# Editing a nanobody against a Gemmatimonadota phosphatase-domain protein

The target is a phosphotyrosine protein phosphatase I domain-containing protein from Gemmatimonadota.

Target sequence: MTGRPFRVLFLCTGNSARSQMAEALLNWKGKGRFEVESAGSRPADRVNPLAIEMLRQYDIPWRGRAPRGVDGLERQPWDFVITVCDRAKESCPIFPGQPMLAHWGMPDPAEVDGDEPTKRAAFRDAFLLISRRIDLLLALPLEKLERLALDARLQAIGEGRQRA

Starting nanobody, numbered sequentially: QVQLVESGGGLVQAGGSLRLSCAASGFTFRMLDVWWYRQAPGKEREWVAAITLGDGSTWYADSVKGRFTISRDNAKNTVYLQMNSLKPEDTAVYYCNVSVYSSGGLFRAYWGQGTQVTVSA

Backbone model:
């Protein structure tokens, strides 16, 4: 079929919620087409249990990997580097090979105050937004678009968060 | 492509019961979860109860725990909210929000139009 899969890195601050769900979702939905990793600029101690639970509830496989920093990953060749929280965009390292950079920022569901059902609703909303953005990415003719057109479309996907 | 119909609302006296239904129909989909919300006059929409259709796990807001029970009929693509021991504070329009896995590998969430529940003293 094609040569090698597209390599995608999702970045967040803690690598404990949004980026973990994004990694799992794209690995599953893009099976055979994508190799996906995630990391954080200030990795948390553990993956948020609600992120793990969302993946289980939607039957999305999760690799079980703890939050990690970008060390070592920034030296690998990436096709796409996508930030999923506002602060990760500002601390994104320089990557070799000029990967396509995009910002898909969204509210942090882990910072929602309230009882457990309120926190679960926030994580469900985050999961669904991430899933929709990944569906938009997968609908693009990635192998055929010129770099400037692809960049514009990737940025537009992140702007849709306001409509979720 | 997915249509939702809530039903089962109405007027009931305090202490009474109602059973709400949320029925999904359409072409080629699988229901993943159902979340019930309610919105009282002049208030923000609030979460009430949820069920995952894979493992059947359920969650309830503290204000309804022990009084409301969510259940499912997967063959009919329908989820029920049994509301017992109703109080005037339960008066609201009740909405279901259903996430589905549809053809093309898409996760989508849909809102119903709502059904009125009125609990008189």
């Amino acid at each position: 079929m094609t040569g090698r899969p597209f390599r995608v890195l999702f970045l967040c601050t803690g690598n404990s919620a949004r980026s973990q769900m994004a990694e799992a979702l794209l690995n599953w939905k893009g099976k055979g087409r994508f190799e996906v990793e995630s990391a954080g600029s200030r990795p948390a101690d553990r993956v948020n249990p609600l992120a793990i639970e969302m993946l289980r509830q939607y039957d999305i496989p999760w690799r079980g990997r703890a939050p990690r920093g970008v060390d070592g990953l920034e030296r690998q060749p990436w096709d796409f580097v996508i930030t999923v929280c506002d602060r990760a965009k500002e601390s994104c390292p320089i990557f070799p090979g000029q990967p396509m950079l995009a910002h898909w920022g969204m509210p942090d569901p882990a910072e929602v105050d309230g009882d457990e059902p309120t926190k679960r609703a926030a994580f469900r909303d985050a999961f669904l937004l991430i899933s929709r953005r990944i569906d938009l990415l997968l609908a693009l003719p990635l192998e055929k678009l010129e770099r400037l057109a692809l960049d514009a479309r990737l940025q537009a996907i992140g702007e849709g968060r306001q409509r979720a | 492509q997915v249509q939702l119909v809530e039903s089962g609302g109405g007027l009931v006296q305090a202490g009474g019961s109602l059973r709400l239904s949320c029925a999904a129909s359409g072409f080629t989909f699988r229901m993943l979860d159902v979340w019930w919300y309610r919105q009282a006059p002049g208030k923000e929409r609030e979460w009430v109860a949820a069920i995952t259709l894979g493992d059947g796990s359920t969650w309830y807001a503290d204000s309804v725990k022990g009084r409301f029970t969510i259940s499912r009929d997967n063959a009919k693509n329908t989820v029920y909210l049994q509301m017992n021991s109703l109080k005037p504070e339960d008066t609201a329009v009740y909405y279901c929000n259903v996430s589905v896995y549809s053809s093309g590998g898409l996760f989508r969430a849909y809102w119903g139009q709502g059904t009125q529940v009125t609990v008189s003293a």

Every structure and binding outcome here is a computed prediction, not a measurement.

## 1. S99V

Q: S99, in the binder's CDR3, rests against target Y58 and hydrogen-bonds to it. What happens when S99V trades its hydroxyl for a small hydrophobic branch?

A: Predicted binding is stronger, and this candidate becomes the baseline. V99 still packs against target Y58, while binder Y37 gains hydrogen bonds to target R124 and D125. Some contacts fade, including those with target W28 and K29, but nonpolar packing seems worth more here than serine's hydrogen bond.

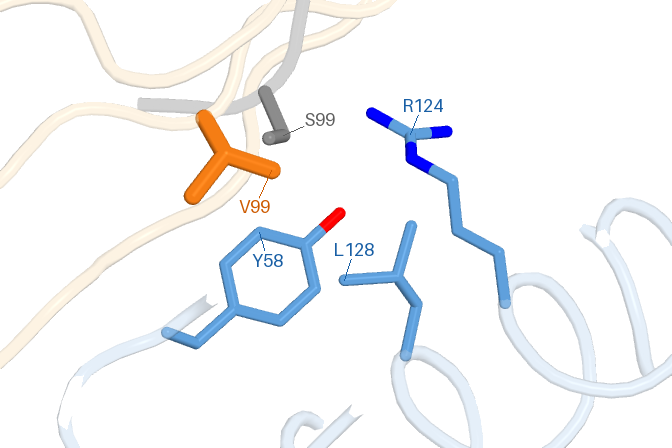
S99V beside target Y58, R124 and L128, with the old side chain gray, the new one orange and target residues blue. Each close-up shows one of several predicted models, with close polar atoms joined by dashes; some don't hold up in repeat predictions, and the text doesn't count them.

## 2. V99P

Q: Binder V99 now leans on target Y58. How does proline, also small and nonpolar, compare in V99P?

A: It is predicted to impair binding severely, so valine stays. No reliable complex emerges. Proline restricts the backbone and removes its amide hydrogen, which may distort the start of CDR3.

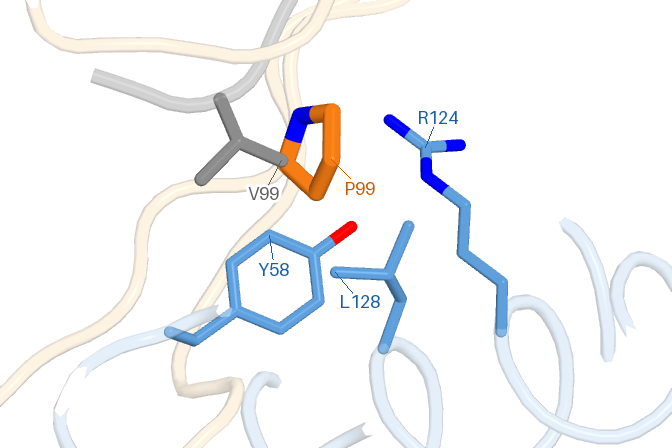
V99P overlaid on the earlier pose, with target Y58, R124 and L128.

## 3. W59V

Q: In the binder's CDR2, W59 covers target P117 and R120 at the start of a helix. What does W59V do?

A: Predicted binding is far weaker, and the edit is dropped. The binder cannot be placed with confidence, perhaps because valine is too short to reach this patch.

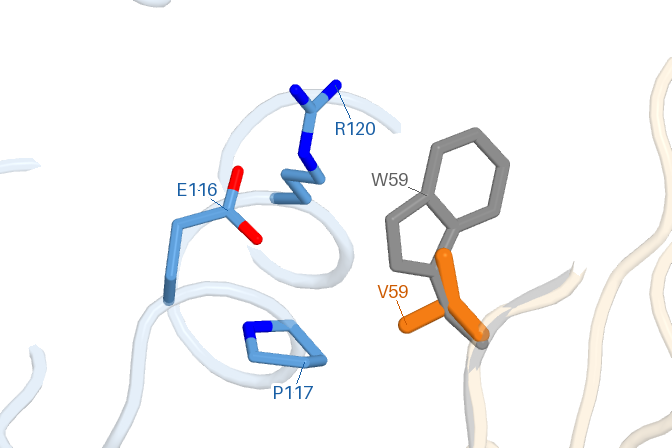
W59V laid onto the earlier pose, near target E116, P117 and R120.

## 4. D33T and F107Y

Q: Binder D33, in CDR1, forms a salt bridge with target R124 and hydrogen bonds to Q57 and Y58. Binder F107, in CDR3, sits among target L25, K29, Y58, I60, F127 and S131. How do D33T and F107Y fare together?

A: The pair is expected to reduce affinity sharply, and the baseline stands. The binding mode becomes uncertain. Threonine removes a charge and tyrosine brings a hydroxyl into a mostly nonpolar pocket, so either could be responsible.

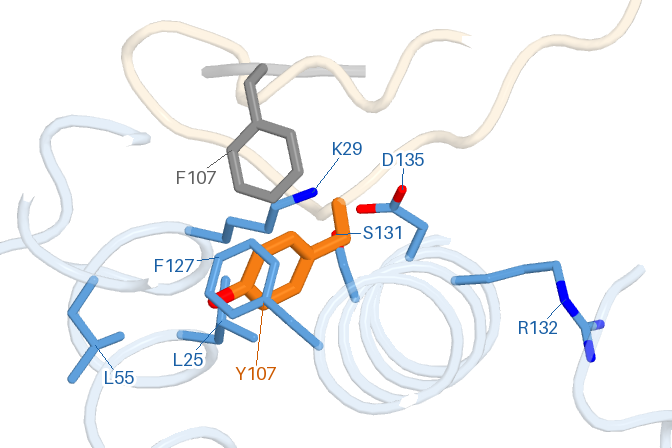
F107Y on the earlier pose, among target residues including L25, K29, F127 and S131.

## 5. D33A

Q: Suppose binder D33, the partner of target Q57, Y58 and R124, changes alone. What follows from D33A?

A: Predicted binding is much weaker, so aspartate remains. There is no dependable pose to inspect, but alanine can supply neither the salt bridge nor the side-chain hydrogen bonds, which probably explains the loss.

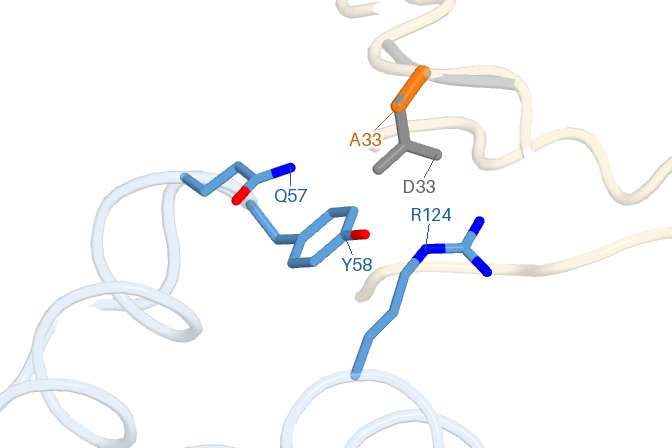
D33A superimposed on the earlier pose, with target Q57, Y58 and R124.

## 6. A109D

Q: Late in the binder's CDR3, A109 touches target L128. What comes of adding a negative charge with A109D?

A: The edit is expected to enhance affinity and joins S99V in the baseline. D109 keeps the L128 contact and forms a salt bridge with target R132, while binder V99 now reaches L128 too. Pairing with a nearby positive charge is the likely benefit.

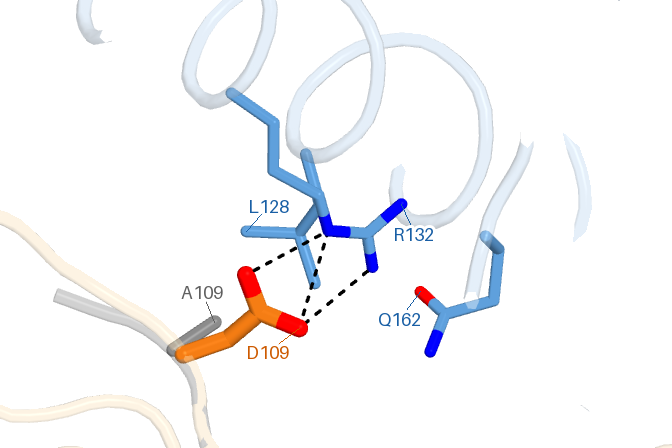
A109D with target L128, R132 and Q162.

## 7. W59E and F107L

Q: Binder W59 lies against target P117 and R120, and binder F107 against target K29, Y58, F127, L128 and S131. What if W59E and F107L replace both aromatics?

A: Predicted binding is about the same, and neither edit is kept. E59 still touches target P117 and forms a salt bridge with R120, though binder W35 loses its R120 contact. L107 meets target W28 and Y58 and retains the backbone hydrogen bond to K29. Each may be an adequate substitute, or a gain at one site may hide a loss at the other.

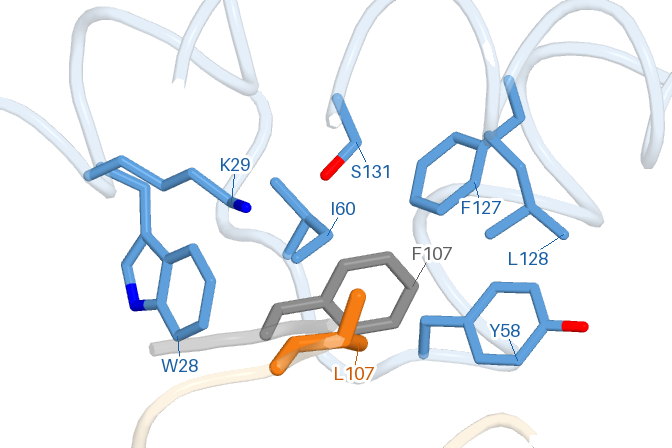
F107L among target residues including W28, K29, Y58 and F127.

## 8. R108K

Q: R108, in the binder's CDR3, only grazes target D135. How does R108K, which preserves the charge, turn out?

A: It is predicted to impair binding greatly, so arginine stays. K108 makes no lasting target contact. Binder W35 also loses its packing with target R120, and binder F107 with target K29. The marginal D135 contact does not explain so large an effect; arginine may help shape the loop.

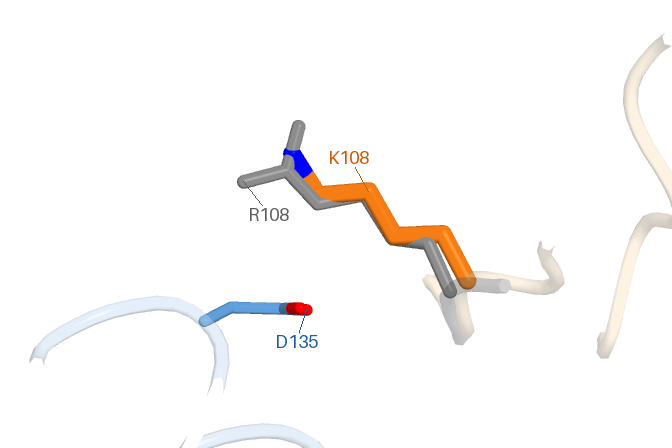
R108K near target D135.

## 9. D33N and V99I

Q: Binder D33 engages target Y58 and R124, while binder V99 touches target Y58 and L128. What happens when D33N neutralizes one and V99I enlarges the other?

A: Expected affinity falls steeply, leaving the baseline unchanged. No convincing complex is found. Asparagine cannot form the salt bridge and isoleucine may crowd its neighbors, but this candidate cannot separate the effects.

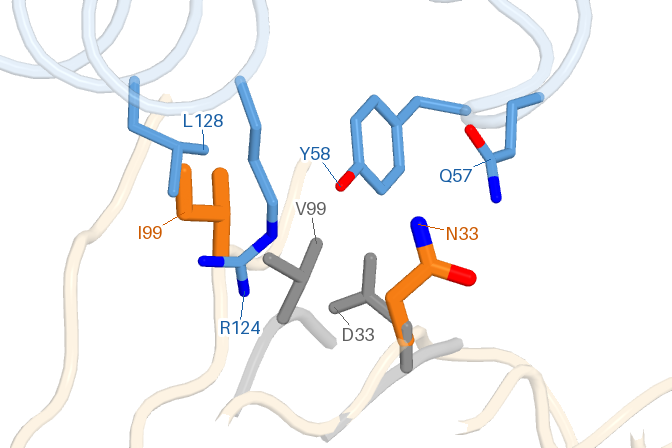
D33N and V99I on the earlier pose, with target Q57, Y58, R124 and L128.

## 10. Y101F

Q: Binder Y101, in CDR3, brushes target Y58, D59 and I60. What does removing its hydroxyl through Y101F do?

A: Predicted binding is far weaker, and tyrosine is retained. The binder's placement becomes unreliable. Such light contacts offer no clear explanation, although the hydroxyl might support the loop's conformation.

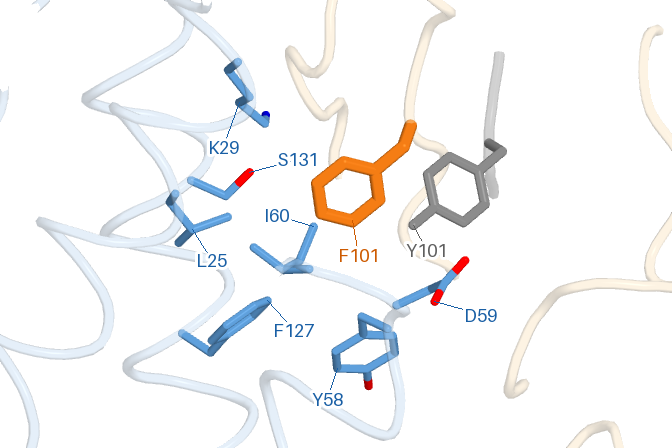
Y101F overlaid on the earlier pose, near target residues including Y58, D59 and I60.

## 11. V100G

Q: V100, in the binder's CDR3, has no persistent contact with the target. What if V100G removes its side chain?

A: The edit is predicted to improve binding and enters the baseline. G100 has no stable target partner either, but binder N97 gains a backbone hydrogen bond to target R124. Glycine's flexibility may let its neighbors settle more favorably.

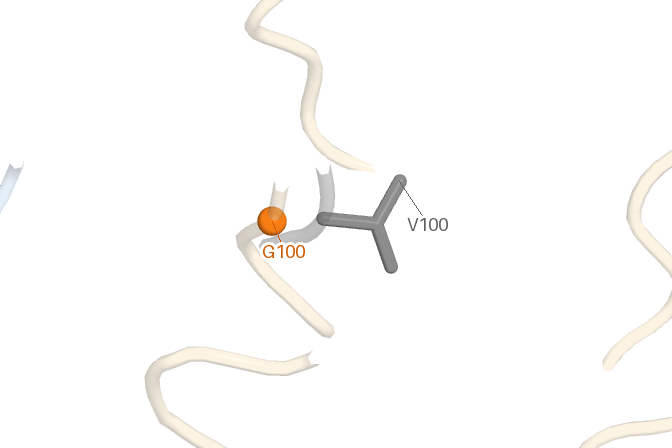
V100G, with no target residue close enough to be drawn.

## 12. F107A

Q: Binder F107 now nestles among target L25, Y58, I60, F127 and L128, with a backbone hydrogen bond to K29. How does F107A fare?

A: A large drop in affinity is predicted, so phenylalanine stays. No trustworthy pose results. Leucine is tolerated here, at least alongside W59E, but alanine probably leaves too much of the hydrophobic pocket empty.

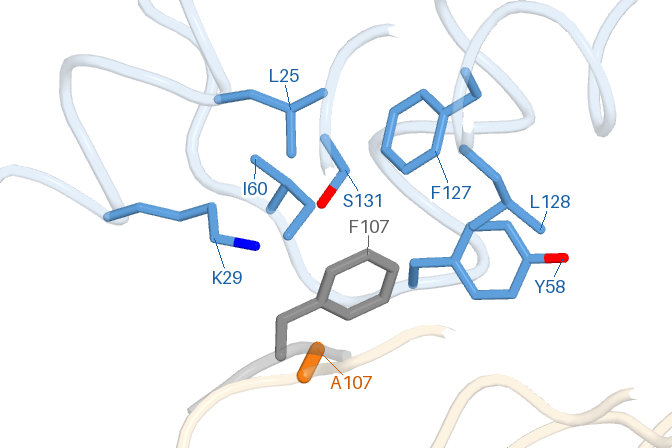
F107A on the earlier pose, among target residues including L25, Y58, I60, F127 and L128.

## 13. V99I

Q: Binder V99 sits against target Y58 and L128. What does V99I do on its own?

A: It is expected to reduce affinity greatly and is set aside. The modeled arrangement is uncertain. With valine favored over both serine and isoleucine, the site seems to reward nonpolar packing within a tight size limit.

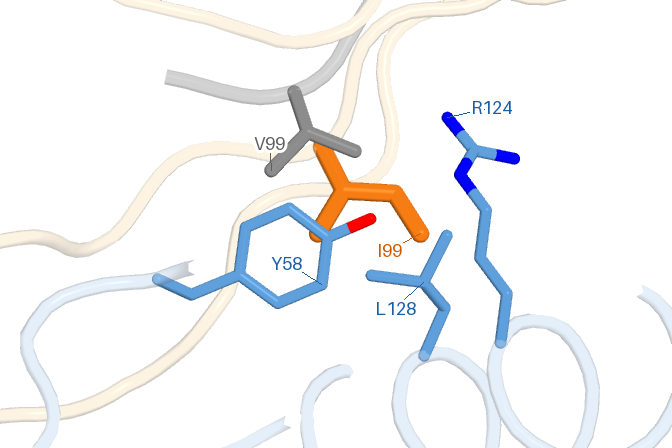
V99I laid onto the earlier pose, with target Y58, R124 and L128.

## 14. N97K

Q: At the base of CDR3, binder N97 makes side-chain and backbone hydrogen bonds to target R124. What is the effect of N97K?

A: Predicted binding is much weaker, and the baseline holds. The complex has no well-defined geometry. Lysine would put a longer, positive side chain beside the target arginine, plausibly causing both crowding and repulsion.

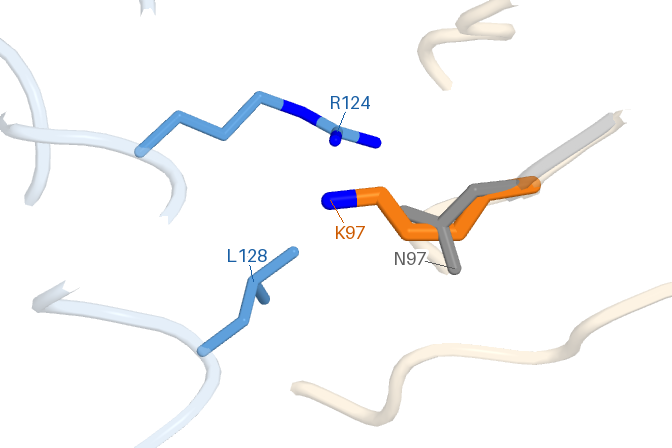
N97K superimposed on the earlier pose, with target R124 and L128.

## 15. D33A

Q: Binder D33 still hydrogen-bonds to target Y58 and pairs with R124. How does D33A behave with A109D and V100G in place?

A: Once again it is predicted to impair binding severely, and it is discarded. No reliable pose appears, suggesting that the CDR3 edits cannot make up for this carboxylate.

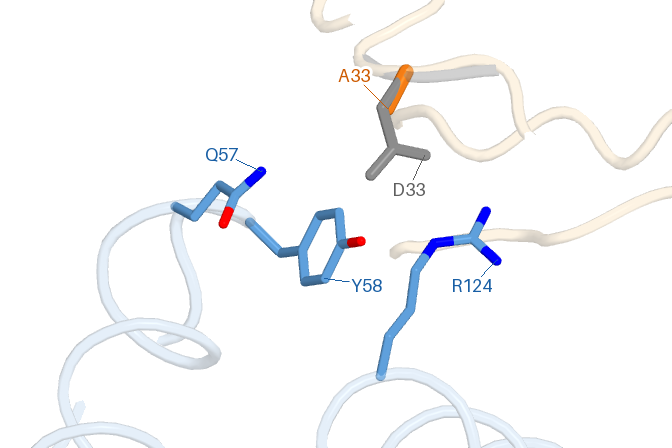
D33A on the earlier pose, beside target Q57, Y58 and R124.

## 16. D109S

Q: Binder D109 touches target L128 and forms a salt bridge with R132. What happens with D109S, which is polar but uncharged?

A: Predicted binding is weaker, so aspartate is kept. S109 only skims target L128 and the salt bridge disappears, as do the backbone hydrogen bonds from binder N97 to target R124 and binder F107 to target K29. Since aspartate outperforms both alanine and serine, its charge probably matters.

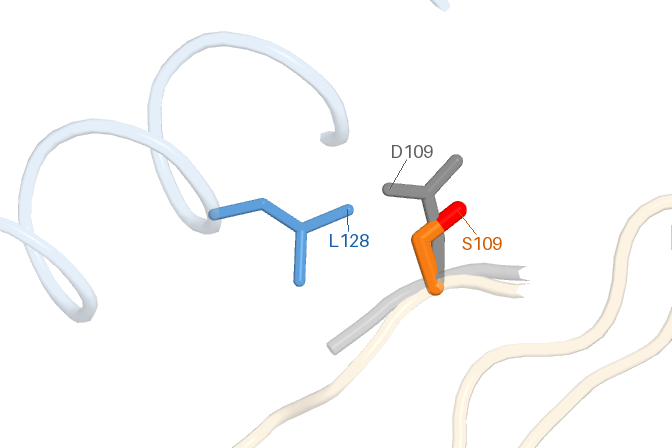
D109S beside target L128, with the old binder laid onto the new pose.

## 17. L32F and T52N

Q: Binder L32, in CDR1, rests on target Y58, and binder T52, in CDR2, just reaches target Q57. What do L32F and T52N do together?

A: They are expected to enhance affinity, and both pass into the baseline. Each new residue keeps its predecessor's contact, although binder N97 loses its backbone hydrogen bond to target R124, and binder Y101 its bond to the backbone of target Y58. An aromatic ring might fit Y58 better, but the contacts do not explain the gain, and neither edit can be credited alone.

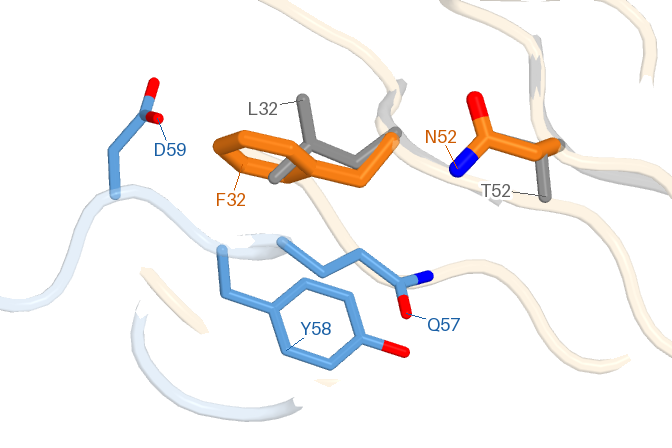
L32F and T52N with target Q57, Y58 and D59.

## 18. R30S

Q: R30, in the binder's CDR1, forms a salt bridge with D59 in a target loop. Where does R30S lead?

A: Predicted binding is far weaker, and arginine remains. The binder has no confidently modeled position. Serine is short and neutral, so loss of the charge pair is the likely cause.

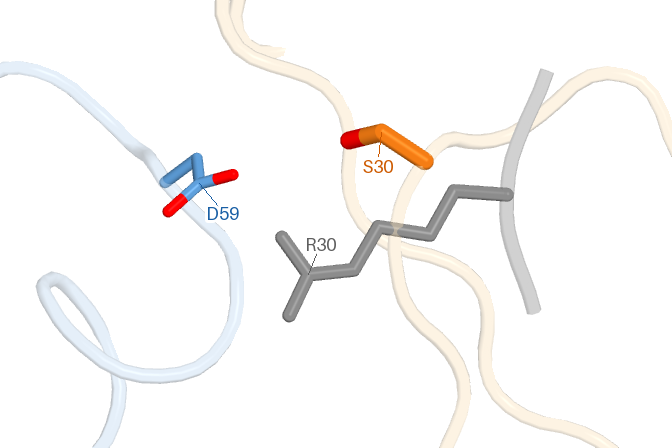
R30S overlaid on the earlier pose, near target D59.

## What the target wants from a binder

The best design is candidate 17, carrying L32F, T52N, S99V, V100G and A109D. Its predicted binding is far stronger than the starting nanobody's, and its interface is modeled with confidence.

Final sequence: QVQLVESGGGLVQAGGSLRLSCAASGFTFRMFDVWWYRQAPGKEREWVAAINLGDGSTWYADSVKGRFTISRDNAKNTVYLQMNSLKPEDTAVYYCNVVGYSSGGLFRDYWGQGTQVTVSA

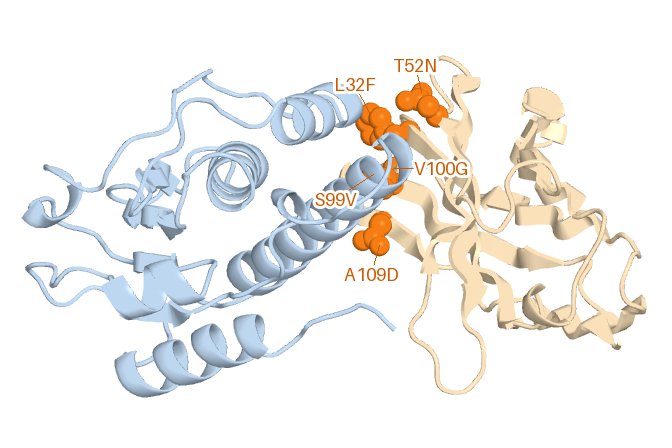
The whole final complex, with the target pale blue, the binder pale orange and side chains that differ from the start as orange spheres.

The predictions favor a binder built around target Y58 and R124. Binder D33 links the two and appears to need its negative charge, while binder Y37 and N97 give R124 neutral hydrogen-bond partners. Target Y58 takes nonpolar packing from binder F32, V99 and F107. Position 99 suits valine's size, and position 107 a bulky hydrophobic side chain. Binder W35, W47 and W59 cover the target helix from P117 to R124, though glutamate at 59 is tolerated when paired with F107L.

Around this core, complementary charges are favored: arginine at binder position 30 for target D59, and aspartate at 109 for a target arginine, which is R132 in earlier models and R163 in the final one. The predictions also prefer binder G100, Y101 and R108, for reasons their direct contacts leave unclear.

The changes to avoid in the binder, on these predictions, are removing the charge at 30, 33 or 109, placing lysine at 97 or 108, putting proline or isoleucine at 99, stripping the hydroxyl from Y101, and shrinking 59 or 107 to a small nonpolar side chain.